# A nanobody against a PD-(D/E)XK nuclease superfamily protein

Our starting design was a 120-residue nanobody, modelled against a patch of strands and helices on a PD-(D/E)XK nuclease superfamily protein from Actinomycetes. All the structures and binding effects here were inferred by computation, not measured.

The target: MTADPRSFVRPDGTFDLPKMISEFTEFWMEHGEFLTSRDYYHEAAPQLVLMGFLQRVVNGGGYVDREYGVGTGRTDLLIRWPHTAEDGTRRLQREALELKVWREGRADPLRAGLGQLDRYLDRLGLATGVLVIFDQRPNAEDIVERTVITTATSPAGRTVTLVRA

The starting binder: EVQLVESGGGLVQPGGSLRLSCTTSTSNFKKFFMGWYRQAPGKQRELVASIDGIGVAVYADSMKGRFTISRDNARNTVFLEMNNLTTEDTAVYYCNAKKLIRIGNVRNYWGQGTQVTVSS

Structure prediction before any mutation:
Amino acid sequence: MTADPRSFVRPDGTFDLPKMISEFTEFWMEHGEFLTSRDYYHEAAPQLVLMGFLQRVVNGGGYVDREYGVGTGRTDLLIRWPHTAEDGTRRLQREALELKVWREGRADPLRAGLGQLDRYLDRLGLATGVLVIFDQRPNAEDIVERTVITTATSPAGRTVTLVRA
Amino acid sequence: EVQLVESGGGLVQPGGSLRLSCTTSTSNFKKFFMGWYRQAPGKQRELVASIDGIGVAVYADSMKGRFTISRDNARNTVFLEMNNLTTEDTAVYYCNAKKLIRIGNVRNYWGQGTQVTVSS
Repeated sequence: MTADPRSFVRPDGTFDLPKMISEFTEFWMEHGEFLTSRDYYHEAAPQLVLMGFLQRVVNGGGYVDREYGVGTGRTDLLIRWPHTAEDGTRRLQREALELKVWREGRADPLRAGLGQLDRYLDRLGLATGVLVIFDQRPNAEDIVERTVITTATSPAGRTVTLVRA
Repeated sequence: EVQLVESGGGLVQPGGSLRLSCTTSTSNFKKFFMGWYRQAPGKQRELVASIDGIGVAVYADSMKGRFTISRDNARNTVFLEMNNLTTEDTAVYYCNAKKLIRIGNVRNYWGQGTQVTVSS
């Protein structure tokens, strides 16, 4: 069975994390400002917007586990995606995300977020992960201009994906 | 397509200081995540420090505040200031530039390395 262009499952049965991130950032550029604005009846935290997107994407094929950091504005997410490899072996793909919100009066959370991602990856035994920083400052650049996918090196020396949104 | 040229290594006594420089050939320098790594004999290459295009520095957990990374985007150059050096800092130091091609696909560019030797 070939992958549907809107599917997040690769032909080998694995979860297409790059596609998920790319489509989330497109969704965010179109809707994120409205969904997180004070004019929205129940202002959605940016972490909840991403979590809702992820739940829809993994529906029926995988799981999203979550932990919230009290008083830090961070959220640890783990995508667990069971699949059958080409050799017939049942495997569990795991993808880790650390979510941070950058609010006015606070330093850029990059260094702290990378350190927190390192500790999360250490606990999980994973080589890499994704750091997502939602810039929620009143003076943030326009959402289209600030939403980028790039890379970073963590304090533990890991090459990770960095999303600023 | 990106060339990295390190300079500033050499022999120094314990307690001494060195400043490493790495110049790149790219017109898009500020879009690269830059870093310094080191490799001592018989050990794996390890991160020392890294810095994004706007100057936000990240230091490896093993560093104790003796090293400072900085960049000059006008000169396409990244620096590592190393102070209070000890014999444990003896290593080949490598400049690194990272560019994300796609998620899960990061292109690394490495310099040739510059030797730092701390010896009395």

Numbering runs sequentially along each chain, with no antibody scheme. In the binder's CDR3, Leu100 and Val106 lay on the target's strands, while Ile103 reached Ile149 and the helical Pro18 and Ile21. Phe33 in CDR1 covered target Thr151 to Thr153. In CDR2, Val56 met target Leu110, and Val58 met Leu114 and Pro155. From the framework, Leu47 rested on target Thr153 and Pro155, and Asp61 made a backbone hydrogen bond with Pro155 while sitting near the like-charged Asp118.

We'll compare each variant with the reference, meaning the best design up to that point.

## 1. D52E

Binder Asp52, in CDR2, only grazed target Leu110 and Arg164. The predicted verdict on D52E was strongly stabilizing for binding, and it became the reference. Glu52 packed against Leu110 and formed a salt bridge with Arg164. The extra methylene probably supplied the necessary reach, outweighing the like charge of nearby target Asp108.

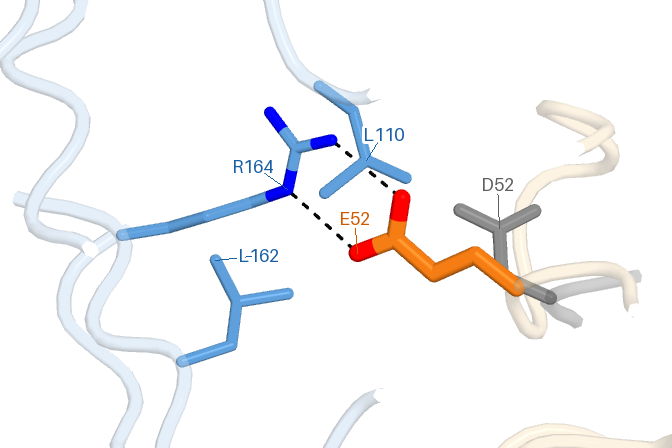
D52E beside target Leu110, Leu162 and Arg164, with the old side chain gray, the new one orange and the target blue. In every panel, a dashed line is a polar contact in that particular model; only those that persist from model to model count as bonds in the text.

## 2. V106I

Binder Val106 rested on target Thr151 and Thr159. For the V106I variant, predicted affinity declined sharply, so valine stayed. The binder could not be placed with confidence, which leaves crowding by the added carbon only a guess.

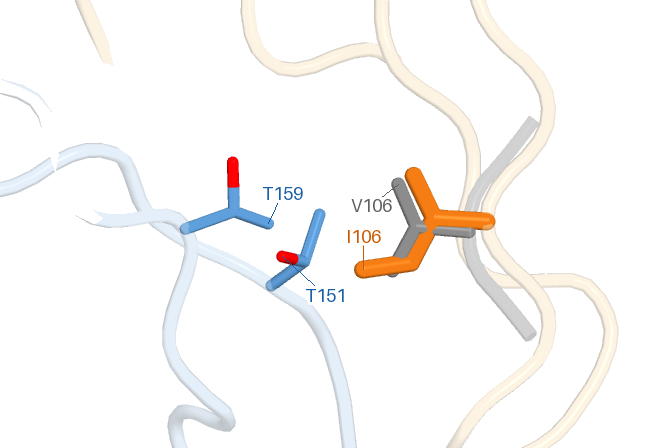
V106I with target Thr151 and Thr159.

## 3. V56H

Binder Val56 now lay against target Asp108 and Leu110. Bearing V56H, the binder was expected to bind far less strongly, and the reference stood. No reliable pose emerged, but a larger, polar ring may have suited that leucine poorly.

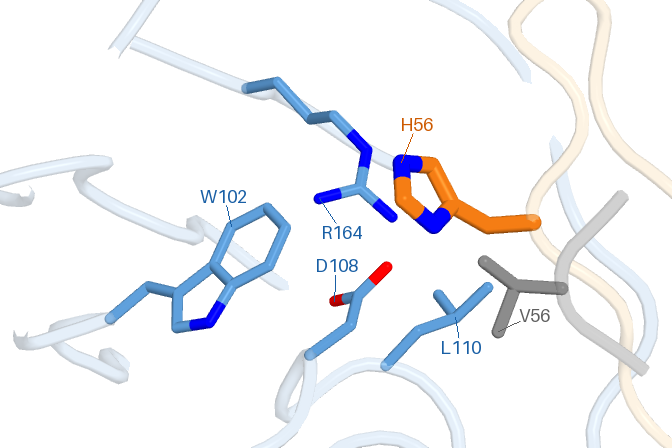
V56H among target Trp102, Asp108, Leu110 and Arg164.

## 4. S50P

Binder Ser50 just brushed target Thr153. Owing to S50P, the modelled complex weakened greatly, and serine was retained. The binding geometry was uncertain. Proline restricts the backbone and lacks an amide hydrogen, so it may have distorted the base of CDR2.

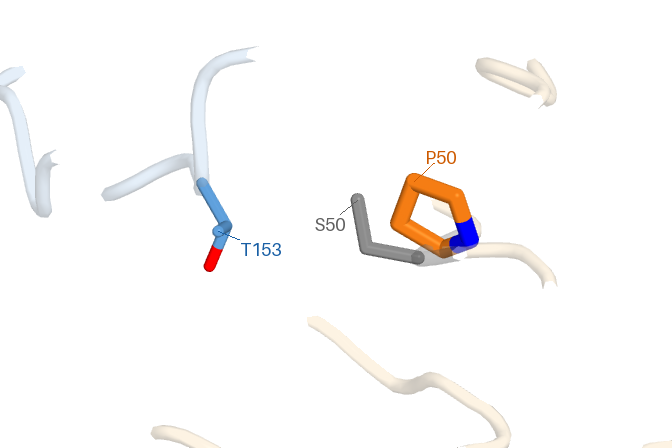
S50P next to target Thr153.

## 5. F33V

Binder Phe33 spanned target Thr151, Ala152 and Thr153. The computed verdict on F33V was stabilizing, and this variant became the reference. Val33 touched only Thr151, and binder Leu100 lost its contact with that threonine. The contacts alone don't explain the gain.

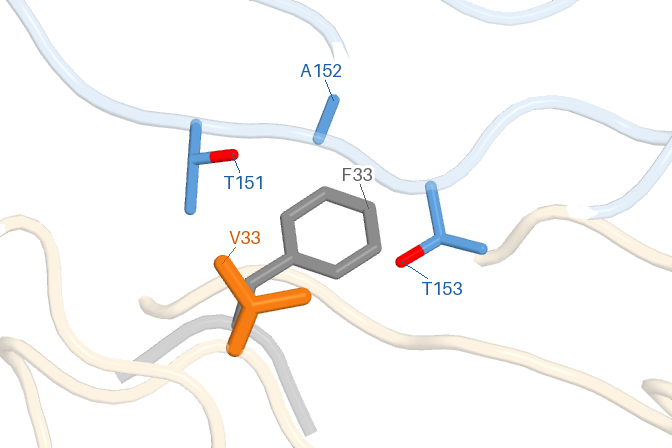
F33V with target Thr151, Ala152 and Thr153.

## 6. I103P

Binder Ile103 nestled among target Pro18, Ile21, Ser22 and Ile149. For the I103P variant, predicted affinity fell, leaving the reference unchanged. Proline kept Pro18 and Ile149 but lost the other two, suggesting that isoleucine's hydrophobic reach toward the helix mattered.

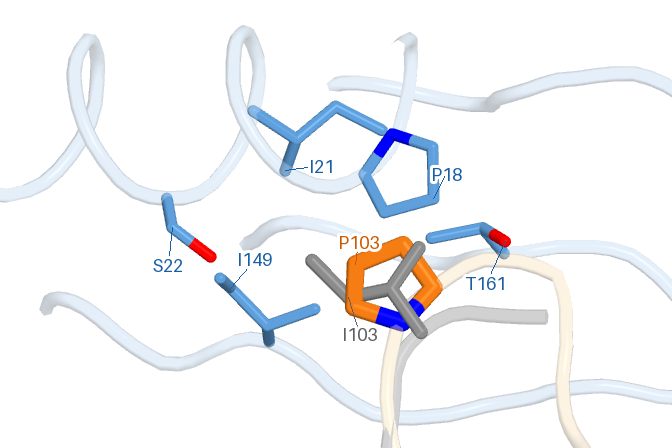
I103P among target Pro18, Ile21, Ser22, Ile149 and Thr161.

## 7. V106I

Here V106I returned in a binder carrying Val33, where Val106 still touched target Thr151 and Thr159. With this replacement, the binder was predicted to bind less strongly, and valine again stayed. Ile106 met the same threonines, so the extra bulk found no new partner and perhaps fitted less comfortably.

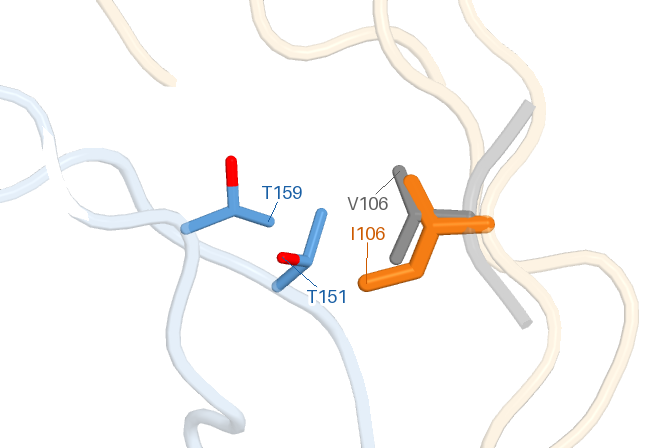
V106I beside target Thr151 and Thr159.

## 8. I54S

Binder Ile54 made only glancing contact with target Asp108 and Arg164. With I54S, the modelled complex stayed about as strong as before, and the replacement was not adopted. Ser54 had no lasting target contact, and binder Glu52 no longer sat close to Asp108. Apparently the isoleucine had contributed little.

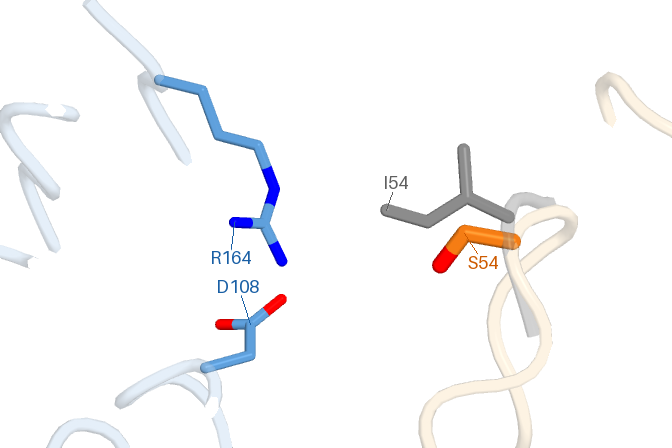
I54S near target Asp108 and Arg164.

## 9. V33Y/I103P/V106I

Now consider three replacements together. Binder Val33 touched target Thr151, Ile103 bridged the target's helix and Ile149, and Val106 met Thr151 and Thr159. The predicted verdict was strongly destabilizing, and none was kept.

Tyr33 added target Ala152 and Thr153, but Pro103 lost Ile21 and Ser22, and Ile106 lost Thr159. The latter two replacements had each been unfavorable alone and plausibly contributed, while tyrosine's own effect could not be separated.

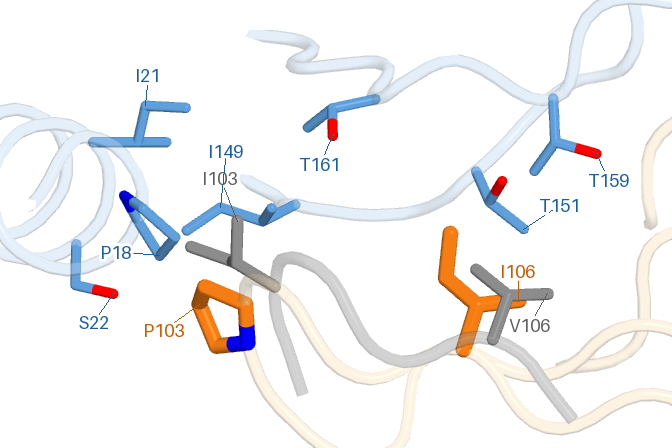
I103P/V106I with target residues including Pro18, Ile21, Ile149, Thr151 and Thr159.

## 10. Y59V

Binder Tyr59 lightly touched target Pro155. For the Y59V variant, computed affinity dropped steeply, so tyrosine remained. Val59 made no consistent target contact, although binder Leu100 regained Thr151. Such small changes hardly explain the loss; perhaps the ring supported the binder's own CDR2.

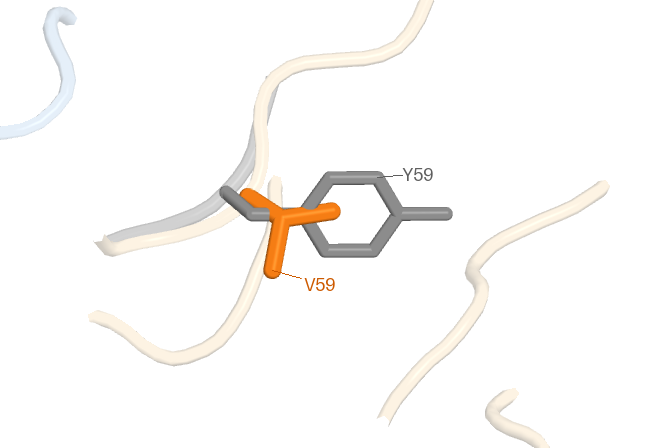
Y59V, with no target residue close enough to draw.

## 11. F32Y

Binder Phe32, in CDR1, had no regular partner on the target. Bearing F32Y, the binder was expected to bind with much the same strength, and the reference stood. Tyr32 found no partner either, so its hydroxyl presumably lay outside the interface.

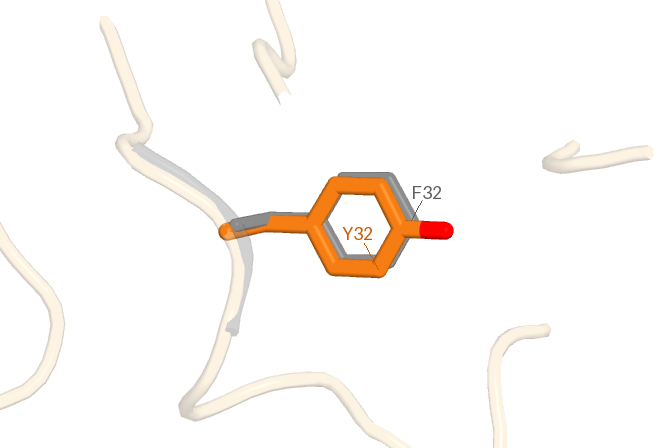
F32Y, with no target residue near enough to show.

## 12. S50N

In this reference, binder Ser50 sat against target Thr153. Owing to S50N, the complex was predicted to weaken greatly, and serine stayed. Yet Asn50 made a hydrogen bond to the Thr153 backbone. Taken with proline's result, this suggests a site with little tolerance for altered size or shape, even when a hydrogen bond is gained.

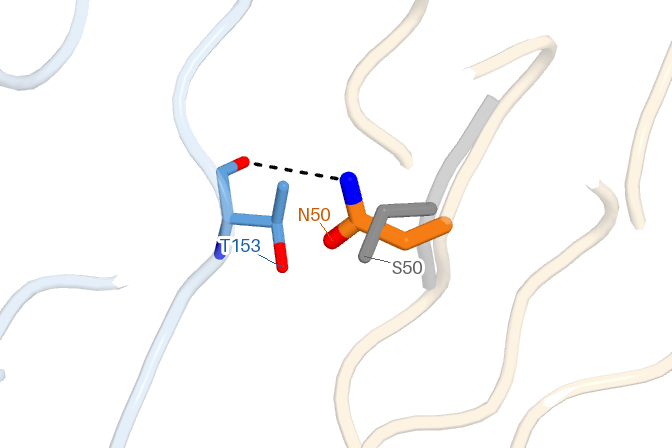
S50N beside target Thr153.

## 13. N28D/V33Y/I54S

Binder Asn28 had no persistent target contact, Val33 touched target Thr151, and Ile54 skimmed Asp108 and Arg164. The computed verdict on the combination was stabilizing, and all three replacements entered the reference.

Neither Asp28 nor Ser54 engaged the target steadily. Tyr33 covered target Thr151 to Thr153 and hydrogen-bonded to the Thr153 backbone, which the original phenylalanine had not done. That bond is a plausible contributor, but neither V33Y nor N28D was tried alone, so the credit belongs to the set.

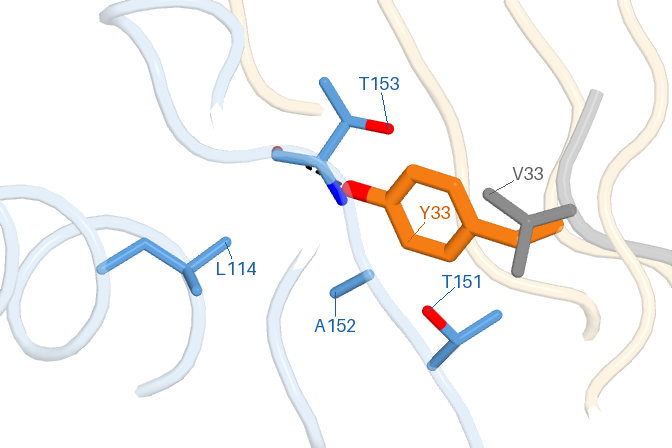
V33Y with target Leu114, Thr151, Ala152 and Thr153.

## 14. L100F

Binder Leu100 lay along target Ile149, Thr150 and Thr151. For the L100F variant, predicted affinity held roughly steady, and leucine was retained. Phe100 covered the same stretch, while binder Lys98 lost contact with target Thr159. This strand surface seemed to accept either hydrophobic shape.

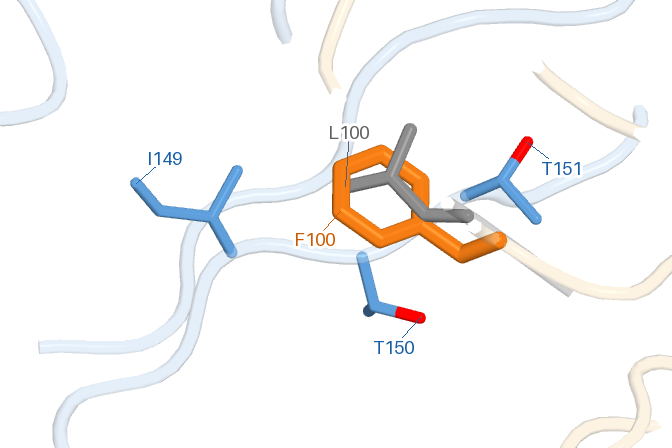
L100F along target Ile149, Thr150 and Thr151.

## 15. F32Y/Y33E/V106I

Binder Phe32 lacked a steady partner, Tyr33 covered target Thr151 to Thr153, and Val106 met Thr151 and Thr159. Bearing all three replacements, the binder was predicted to bind far less strongly, and the reference was unchanged.

Tyr32 remained unengaged. Glu33 hydrogen-bonded to target Thr151 and Thr153 and kept the backbone bond, but packed only against Ala152 and Thr153. Ile106 lost Thr159. Partly burying a charge may have been costly, though V106I was already unfavorable alone, so we can't single out the glutamate.

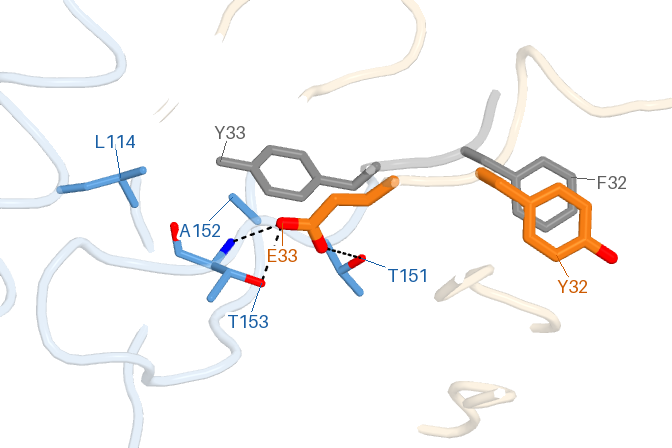
F32Y/Y33E with target Leu114, Thr151, Ala152 and Thr153.

## What this target wants

The best design overall was variant 13, which differed from the start by N28D/F33Y/D52E/I54S. Its predicted binding was far better than the starting design's, and its interface was modelled with confidence.

Its sequence: EVQLVESGGGLVQPGGSLRLSCTTSTSDFKKFYMGWYRQAPGKQRELVASIEGSGVAVYADSMKGRFTISRDNARNTVFLEMNNLTTEDTAVYYCNAKKLIRIGNVRNYWGQGTQVTVSS

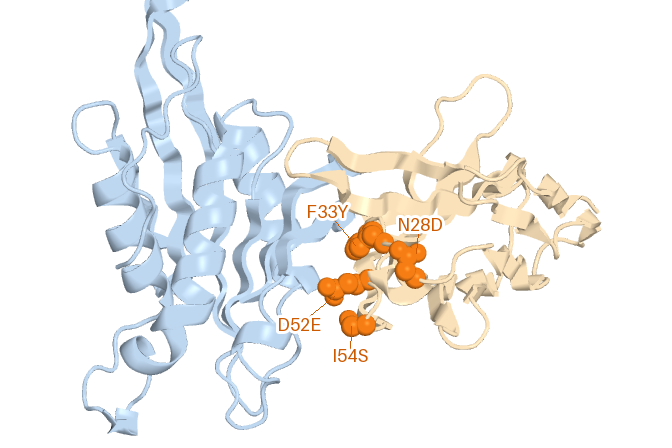
The whole final complex, with the target pale blue, the binder pale orange and the side chains that differ from the start as orange spheres.

So what did the predictions favor? In CDR2, they favored glutamate at binder position 52, long enough to reach target Arg164, beside compact hydrophobic Val56 and Val58 on target Leu110. Binder Ala57 added a backbone hydrogen bond to target Arg111, and framework Leu47 rested on Thr153 and Pro155.

Along the target's strands, they favored serine at binder position 50, valine at 106, and either leucine or phenylalanine at 100. At 33, valine did better than phenylalanine, and a hydrogen-bonding tyrosine belonged to the best combination. At 103, isoleucine spanned the gap from strand to helix.

The predictions argued against proline at binder positions 50 and 103, asparagine at 50, histidine at 56, isoleucine at 106 and valine in place of Tyr59, and they left glutamate at 33 suspect. Throughout, the fit of a side chain appeared to matter more than how many partners it touched.